# A nanobody against the N6-adenine-specific methylase of Jonquetella anthropi

The binder covers a patch of this methylase where a strand lies between helices. The surface mixes hydrophobic side chains and exposed backbone with a tryptophan, a histidine and several basic residues. The binder is a 120-residue nanobody (VHH), numbered sequentially along its chain rather than by an antibody scheme. All structures and binding effects here are model predictions, not experimental findings.

Target sequence: MKEMRPTTGKTLLALASILGPMSGRRFLDLFSGSGRVAETMRDRGADVVTVETVRSRAAAIQARLGNNSHLCLALDVRRALKWLSKHAQTFDVIFADPPYNAGWMETLPGILAGYPELLRDGGCVILEHQADESVHLEKTAWVQTDERRYGISCLTFLRRRGEGE

Starting binder: DVQLVESGGGLVQAGGSLGLSCAASGTIFMIIAMGWYRQAPGKQREMVATSVLGASPKYADSAKGRFTISRDNAKNTVYLQMNSLKPEDTAVYYCNYDTYNRDGELYDYWGQGTQVTVSS

Computed backbone of the complex, before any changes:
């Protein structure tokens, strides 16, 4: 059995503290799970979009959060990003907490780099991962601007490189 | 079983205005987005305007300030008001609905299209 993450609640509190008030901002939660991260950001004033590929979990998110400053997409991440681009949606924060050691830190930065229009000017991408996982930014326009560690968990912060992509 | 029907297309002189509407027949469980797309001859289909549940409408750069999307949720109808029309706006205009069914599956529906022709 894999070791539980020791500071899941501490990591969420840290994220909320780092981001501050969310009024007037949009937050995308790409691996929403229970929807607790998105709910926290909405409670702080954000309009949120949750993405969850497992339909029963997505249905539970929708039932709990409803449609007040919230939309749930019961899609995998690649389909969700395409859908959001189709509808010209944009975000101040794109957050991802994918399953540990499933290869997402190798692939997700490249996937997100294919959708630069989703991130508003001054926006950031925030990746939650195990501290031992390497975030692969090769051949992307992402610049890592910060990294915060909370036990075995890590938050990595990305911005778009300016006009150079 | 949902069918979308566009109406309001036609021929108009440059600088003129035209209103499109799109109505859905059948029962829709939950509409999460309504939109207008267009396809000019020899070009790919492009978004013109979209209305996502819980968000402000979005527009293509070519449409901003001239086109307005609106919706009547009670009638499951979406509208596109097009002002200050240009010959470049000539295209077949399609409405698109993204919906969830009762099983939580996402479906998109497209109309057959309505021709808009803007003469110089």
């Amino acid at each position: 059995m894999k070791e539980m993450r020791p500071t899941t609640g501490k990591t969420l509190l840290a994220l909320a503290s780092i981001l501050g008030p969310m009024s007037g901002r949009r937050f995308l939660d790409l691996f929403s799970g229970s929807g607790r991260v998105a709910e926290t950001m909405r409670d702080r004033g954000a309009d949120v979009v949750t993405v969850e590929t497992v339909r029963s979990r997505a249905a539970a998110i929708q039932a709990r959060l409803g449609n007040n400053s919230h939309l749930c997409l019961a899609l995998d991440v690649r389909r969700a990003l395409k859908w959001l681009s189709k509808h010209a949606q944009t975000f101040d924060v794109i957050f991802a907490d994918p399953p540990y050691n499933a290869g997402w830190m190798e692939t997700l930065p490249g996937i997100l780099a294919g959708y630069p229009e989703l991130l508003r000017d001054g926006g950031c991408v925030i990746l939650e991962h195990q501290a031992d996982e390497s975030v692969h930014l090769e051949k992307t326009a992402w610049v890592q601007t910060d990294e915060r560690r909370y036990g075995i968990s890590c938050l990595t912060f990305l911005r778009r490189r300016g006009e150079g992509e | 079983d949902v069918q979308l029907v566009e109406s309001g297309g036609g021929l108009v002189q440059a600088g003129g205005s035209l209103g499109l509407s799109c109505a859905a027949s059948g029962t829709i469980f939950m509409i999460i987005a309504m939109g207008w797309y267009r396809q000019a001859p020899g070009k790919q289909r492009e978004m013109v305007a979209t209305s996502v549940l819980g968000a402000s409408p979005k527009y293509a750069d070519s449409a901003k300030g001239r086109f307005t999307i609106s919706r009547d949720n009670a009638k499951n109808t979406v509208y596109l008001q097009m002002n200050s029309l240009k010959p470049e706006d000539t295209a077949v205009y399609y409405c698109n609905y993204d919906t969830y069914n009762r099983d939580g599956e996402l479906y998109d529906y497209w109309g057959q299209g309505t021709q808009v022709t803007v003469s110089s």

At the start, the binder's CDR1 and CDR2 lie over target L71, W83 and H87. Its CDR3 stretches from target K86 across the C72–A74 strand to R55. Each mutant is made from the running best and compared with it.

## V52→F and D98→P

The V52→F, D98→P mutant is predicted to engage the target far less strongly than the running best, here the starting design.

In CDR2, V52 rests against target W83, H87 and Q89, whereas phenylalanine meets H87 and A88. In CDR3, D98 hydrogen-bonds to target W83 and H87 and forms a salt bridge with K86. Proline can do none of this and merely leans on H87. The binder shifts, gaining CDR1 contacts at target Q62, N67 and S69 but losing others at W83, K86 and H87. Added bulk, lost polar bonds or both could be responsible. Neither substitution is kept.

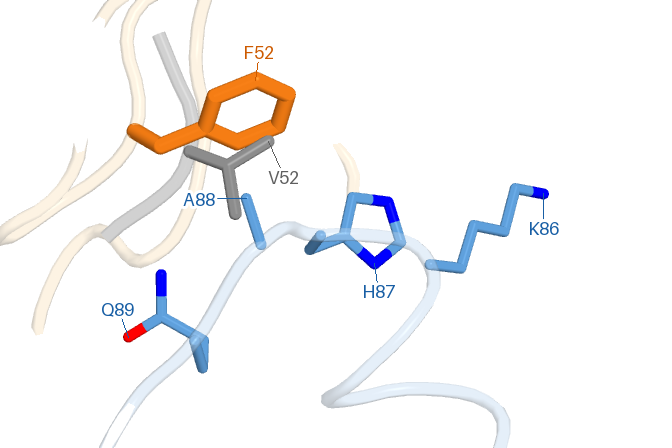
V52→F near target K86, H87, A88 and Q89, with the old binder laid onto the new pose; close-ups show the old side chain in gray, the new one in orange and target residues in blue. Throughout, dashed lines are the polar contacts of just the one model drawn; the discussion ignores those that don't recur across predictions.

## N96→F and Y100→N

Bottom line on N96→F with Y100→N: poorer predicted binding.

Both positions are in CDR3. Phenylalanine at 96 trades a hydrogen bond to target K86 for packing against H87. Y100 lies on target A74 and hydrogen-bonds to the backbone of C72 and A74, while the shorter asparagine only grazes C72. The binder's framework Y37 also leaves target K86. Uncovering the strand is a plausible cost, though the two effects cannot be separated. The pair is dropped.

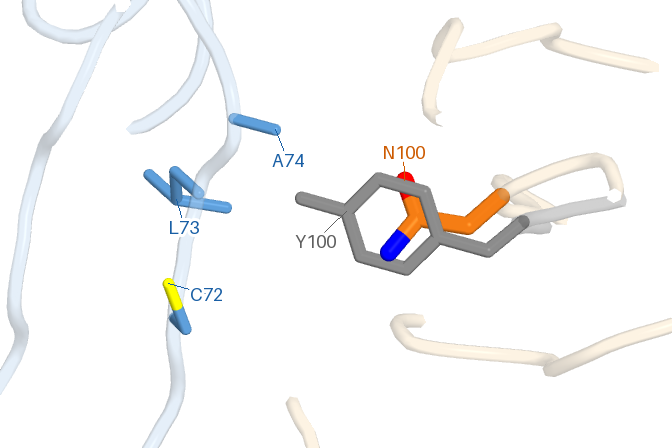
Y100→N beside target C72, L73 and A74.

## D98→N and Y100→L

Judged against the running best, the D98→N, Y100→L mutant's predicted hold on the target is far looser.

No reliable pose emerges, so the new contacts are unknown. Asparagine removes the charge that pairs with target K86, and leucine removes the ring and hydroxyl beside the target strand. Disturbing both CDR3 sites at once may be too much, but neither substitution can be singled out. The starting design stays.

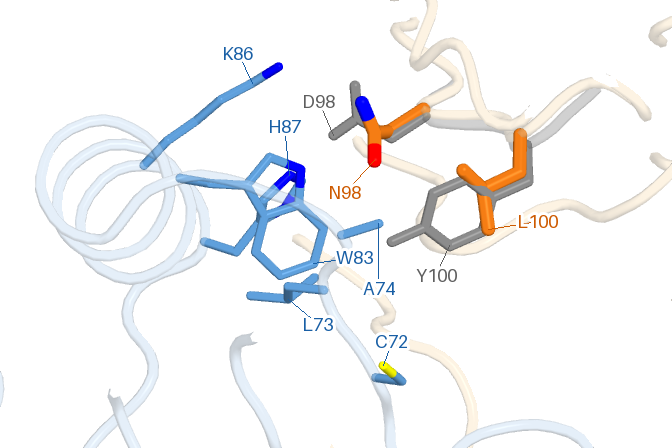
D98→N and Y100→L laid onto the earlier design's pose, with target C72, A74, W83, K86 and H87.

## D98→I

With D98→I in place, the binder is predicted to underperform the running best by a wide margin.

This mutant also cannot be placed on the target with confidence. Isoleucine's branched hydrocarbon offers no partner for the polar groups of target W83, K86 and H87, which suggests that position 98 needs a side chain able to hydrogen-bond. The substitution is discarded.

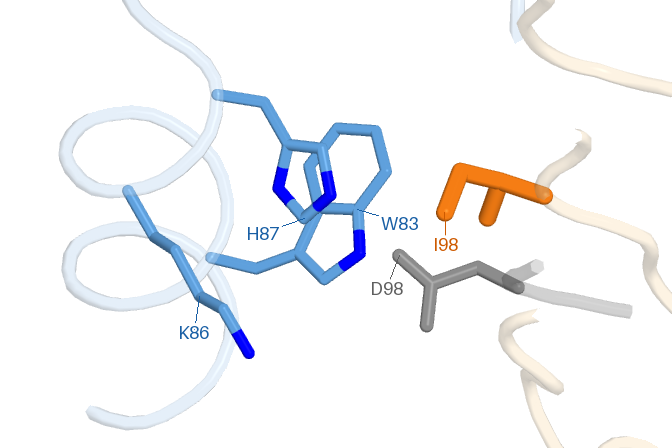
D98→I with target W83, K86 and H87.

## Y100→W and L106→P

The Y100→W, L106→P mutant is expected to engage the target much more weakly than the running best.

Tryptophan lies against target C72 and L73, without tyrosine's backbone hydrogen bonds or its packing on A74. Further along CDR3, proline keeps leucine's contact with target L75. Binder A33 picks up target H87, but binder E105 comes away from target R55. An oversized ring or a backbone constrained by proline might distort the loop. Neither is carried forward.

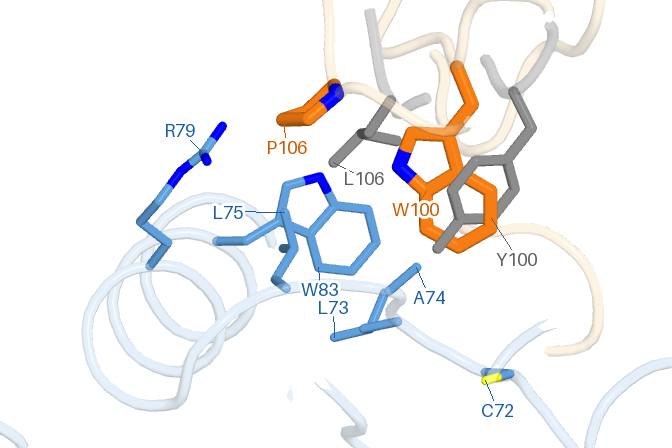
Y100→W and L106→P near target C72, L73, A74 and L75.

## T50→Q

Bottom line on T50→Q: much poorer predicted binding.

T50, in CDR2, sits against target H87 and hydrogen-bonds to it. The mutant has no dependable pose. Glutamine is also polar, so its greater length is the likelier problem, as there may be room here only for a short side chain. Threonine stays.

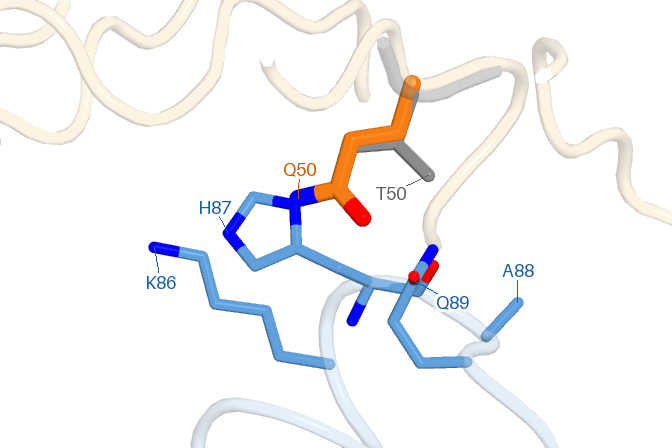
T50→Q laid onto the earlier design's pose, with target K86, H87, A88 and Q89.

## V52→I and D103→G

Judged against the running best, the V52→I, D103→G mutant's predicted hold is neither appreciably firmer nor looser.

Isoleucine covers target W83, H87 and Q89 just as valine does, consistent with a site that accepts a compact branched side chain. CDR3 position 103 only brushes target R55 as either aspartate or glycine. New contacts from binder A33 to target H87 and from binder L53 to target L71 bring no clear benefit. The running best is unchanged.

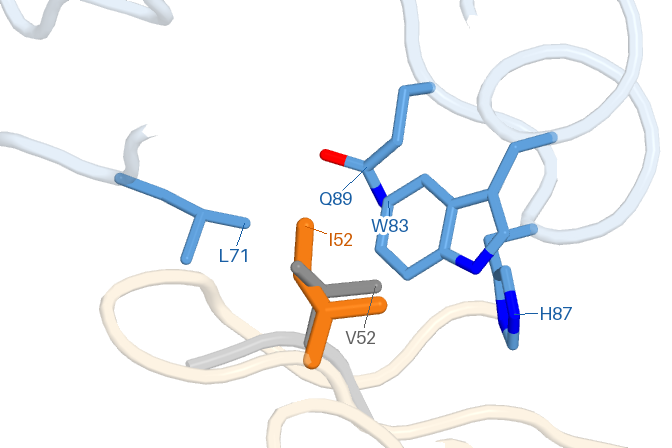
V52→I among target L71, W83, H87 and Q89.

## G54→A and K58→Q

With G54→A and K58→Q in place, the binder is predicted to outperform the running best.

Both positions are in CDR2. G54 has no stable contact, while alanine's methyl group reaches target S69, and neighboring binder L53 settles onto target L71. Glutamine at 58 preserves lysine's packing against target A88 but removes a positive charge close to target R120. Closer packing and reduced repulsion may both contribute. This mutant becomes the running best.

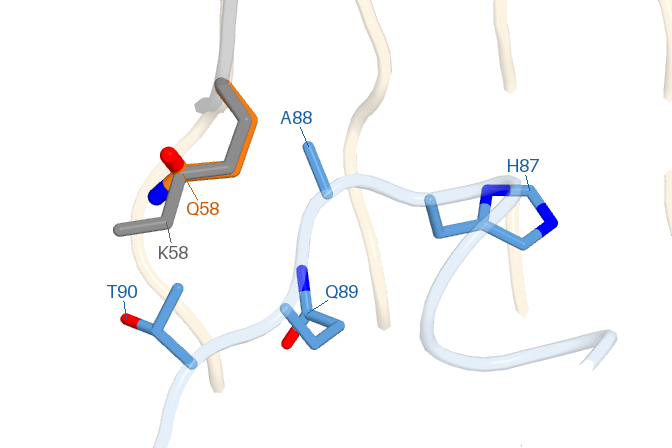
K58→Q beside target H87, A88, Q89 and T90.

## D98→N and D108→E

The D98→N, D108→E mutant is predicted to engage the target more strongly than the running best.

N98 retains the packing and hydrogen bond with target W83, but gives up its links to H87 and K86. D108, also in CDR3, scarcely reaches target K86 in the running best, and the longer glutamate forms a salt bridge with it. The gain comes despite lost hydrogen bonds from binder T50 to target H87 and from binder N96 to target K86.

Glutamate may take over the charge pairing that position 98 surrenders. That would fit the poor result of D98→N alongside Y100→L, although the leucine could also explain it. Both new substitutions are carried forward.

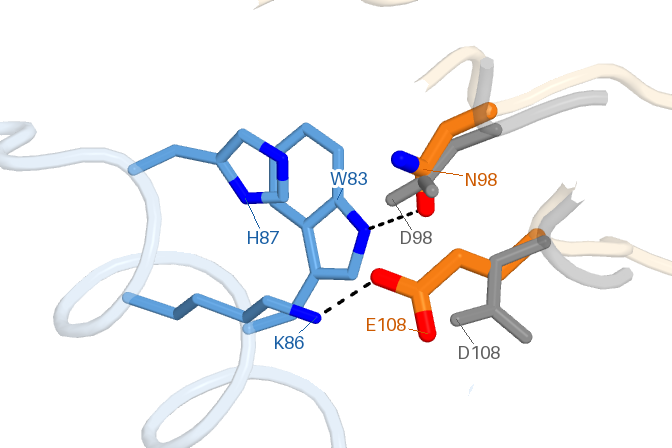
D98→N and D108→E with target W83, K86 and H87.

## Q58→Y and D103→Q

Bottom line on Q58→Y with D103→Q: predicted binding is essentially unaffected.

Tyrosine rests on target A88 as glutamine does. Position 103 now has a backbone hydrogen bond to target R55, which survives the side-chain swap. Binder M47 gains contact with target H87, while binder T50 and V52 lose their packing there and Y37 leaves target K86. Both substituted positions appear tolerant, but the pair is not adopted.

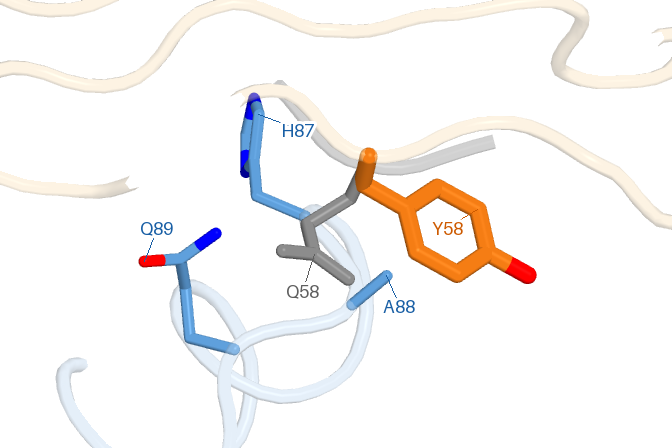
Q58→Y beside target H87, A88 and Q89.

## A54→N and E108→D

Judged against the running best, the A54→N, E108→D mutant's modelled hold is far looser.

Asparagine replaces alanine's packing on target S69 and H70 with hydrogen bonds to the backbone of N67 and H70. Aspartate at 108 still forms the salt bridge with target K86. Elsewhere, binder L53 lifts off target L71 and binder Y100 stops packing on target A74. The new hydrogen bonds may not repay the lost hydrophobic contact, though the shorter acid could also pull CDR3 out of place. A54 and E108 stay.

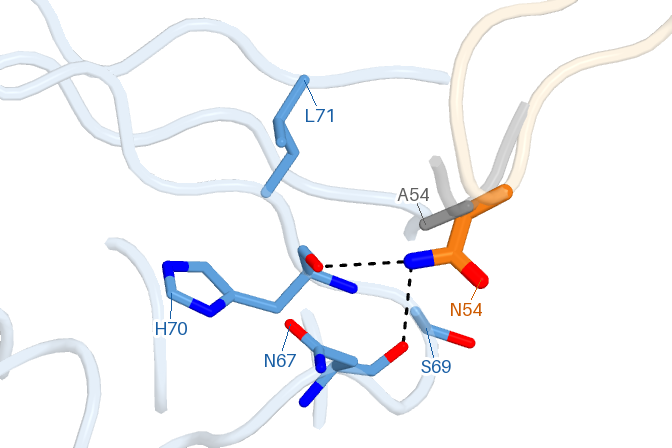
A54→N near target N67, S69, H70 and L71.

## A54→G and Q58→K

With A54→G and Q58→K in place, the binder is expected to underperform the running best.

These substitutions restore the original CDR2. Glycine loses the packing on target S69 and H70 and only skims D47. Lysine still meets target A88, but again puts a positive charge near R120. The alanine and glutamine pair thus appears useful with the altered CDR3 too, though their separate shares remain unknown. The reversal is not kept.

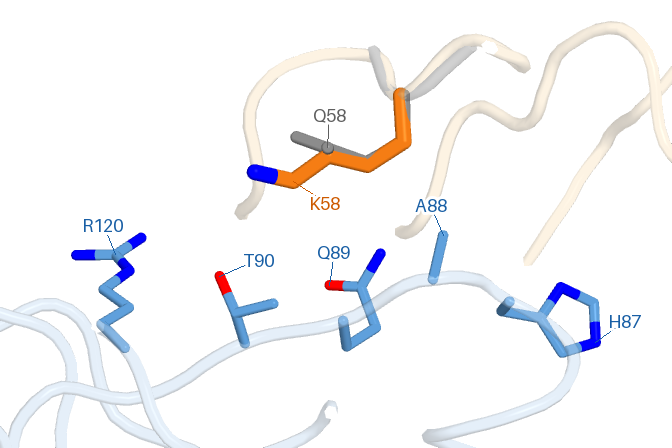
Q58→K near target A88, Q89 and R120.

## Y100→F

The Y100→F mutant is predicted to engage the target about as strongly as the running best.

Without the hydroxyl, the hydrogen bonds to the backbone of target C72 and A74 disappear, and the ring lies along L73, A74 and L75. Binder Y37 loses contact with target K86. The hydrogen bonds therefore seem dispensable when a similar ring covers the strand. Tyrosine is retained.

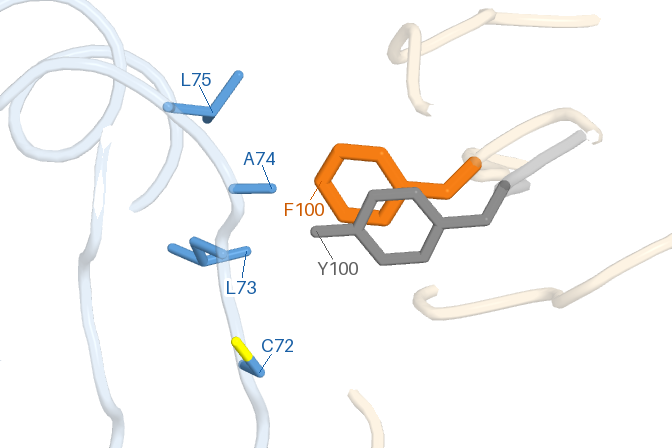
Y100→F along target C72, L73, A74 and L75.

## G104→F

Bottom line on G104→F: improved predicted binding.

G104, in CDR3, makes only glancing contact with target R55 and A74. Phenylalanine reaches A58, A59 and Q62 on the target helix as well as A74 on the strand. The small alanines probably leave a hydrophobic surface that the ring can cover. The hydrogen bond from binder T50 to target H87 also returns. This gain belongs to a single substitution, and the mutant becomes the running best.

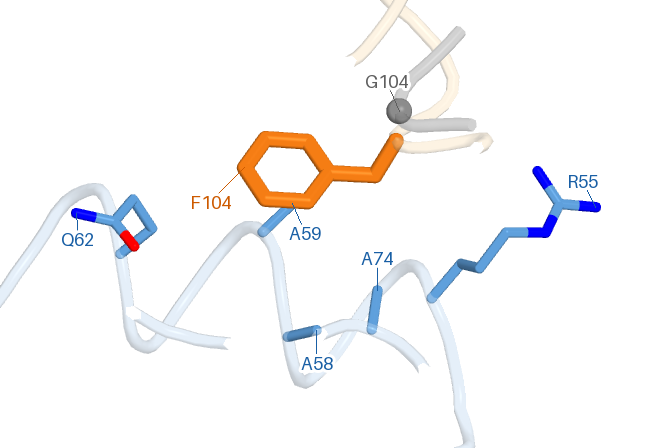
G104→F among target R55, A58, A59, Q62 and A74.

## Y100→M and F104→W

Judged against the running best, the Y100→M, F104→W mutant's predicted hold is looser.

Methionine touches target L73 and A74 but offers neither a ring nor the hydrogen bonds to the strand. Tryptophan keeps target A59, Q62 and A74 while exchanging A58 for R55. Hydrogen bonds from binder T50 to target H87 and from the backbone of binder D103 to target R55 are lost. Either the flexible methionine or the larger ring could fit less well. Neither is kept.

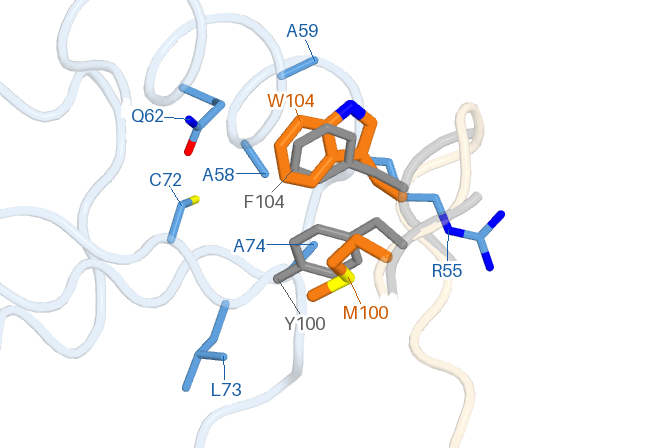
Y100→M and F104→W with target R55, A58, A59, Q62, L73 and A74.

## The overall best

The best design carries G54→A, K58→Q, D98→N, G104→F and D108→E. It is predicted to bind far better than the starting design, and its interface is modelled with confidence.

Final binder: DVQLVESGGGLVQAGGSLGLSCAASGTIFMIIAMGWYRQAPGKQREMVATSVLAASPQYADSAKGRFTISRDNAKNTVYLQMNSLKPEDTAVYYCNYNTYNRDFELYEYWGQGTQVTVSS

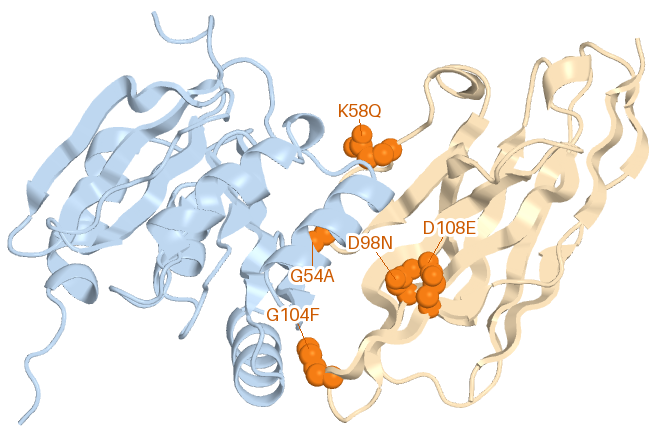
The whole final complex, with the target in pale blue, the binder in pale orange and side chains that differ from the start as orange spheres.

## What this target wants from a binder

Around target W83, K86 and H87, the predictions favor compact side chains and well-placed polar groups. That means threonine at binder position 50, valine or isoleucine at 52, and a small hydrogen-bonding residue at 98. The preferred arrangement pairs N98, facing target W83, with E108, reaching target K86.

Along the target strand and neighboring helix, they favor six-membered aromatic rings: tyrosine or phenylalanine at binder 100, and phenylalanine at 104 against target A58, A59, Q62 and A74. In CDR2, they favor alanine at 54 together with an uncharged residue at 58, near target R120. Position 103 appears permissive.

The clearest substitutions to avoid are glutamine at binder 50 and isoleucine at 98. Proline at 98 or 106, phenylalanine at 52 or 96, asparagine at 54, tryptophan at 100 or 104, and non-aromatic residues at 100 are also suspect, though each is predicted to weaken binding only as part of a pair.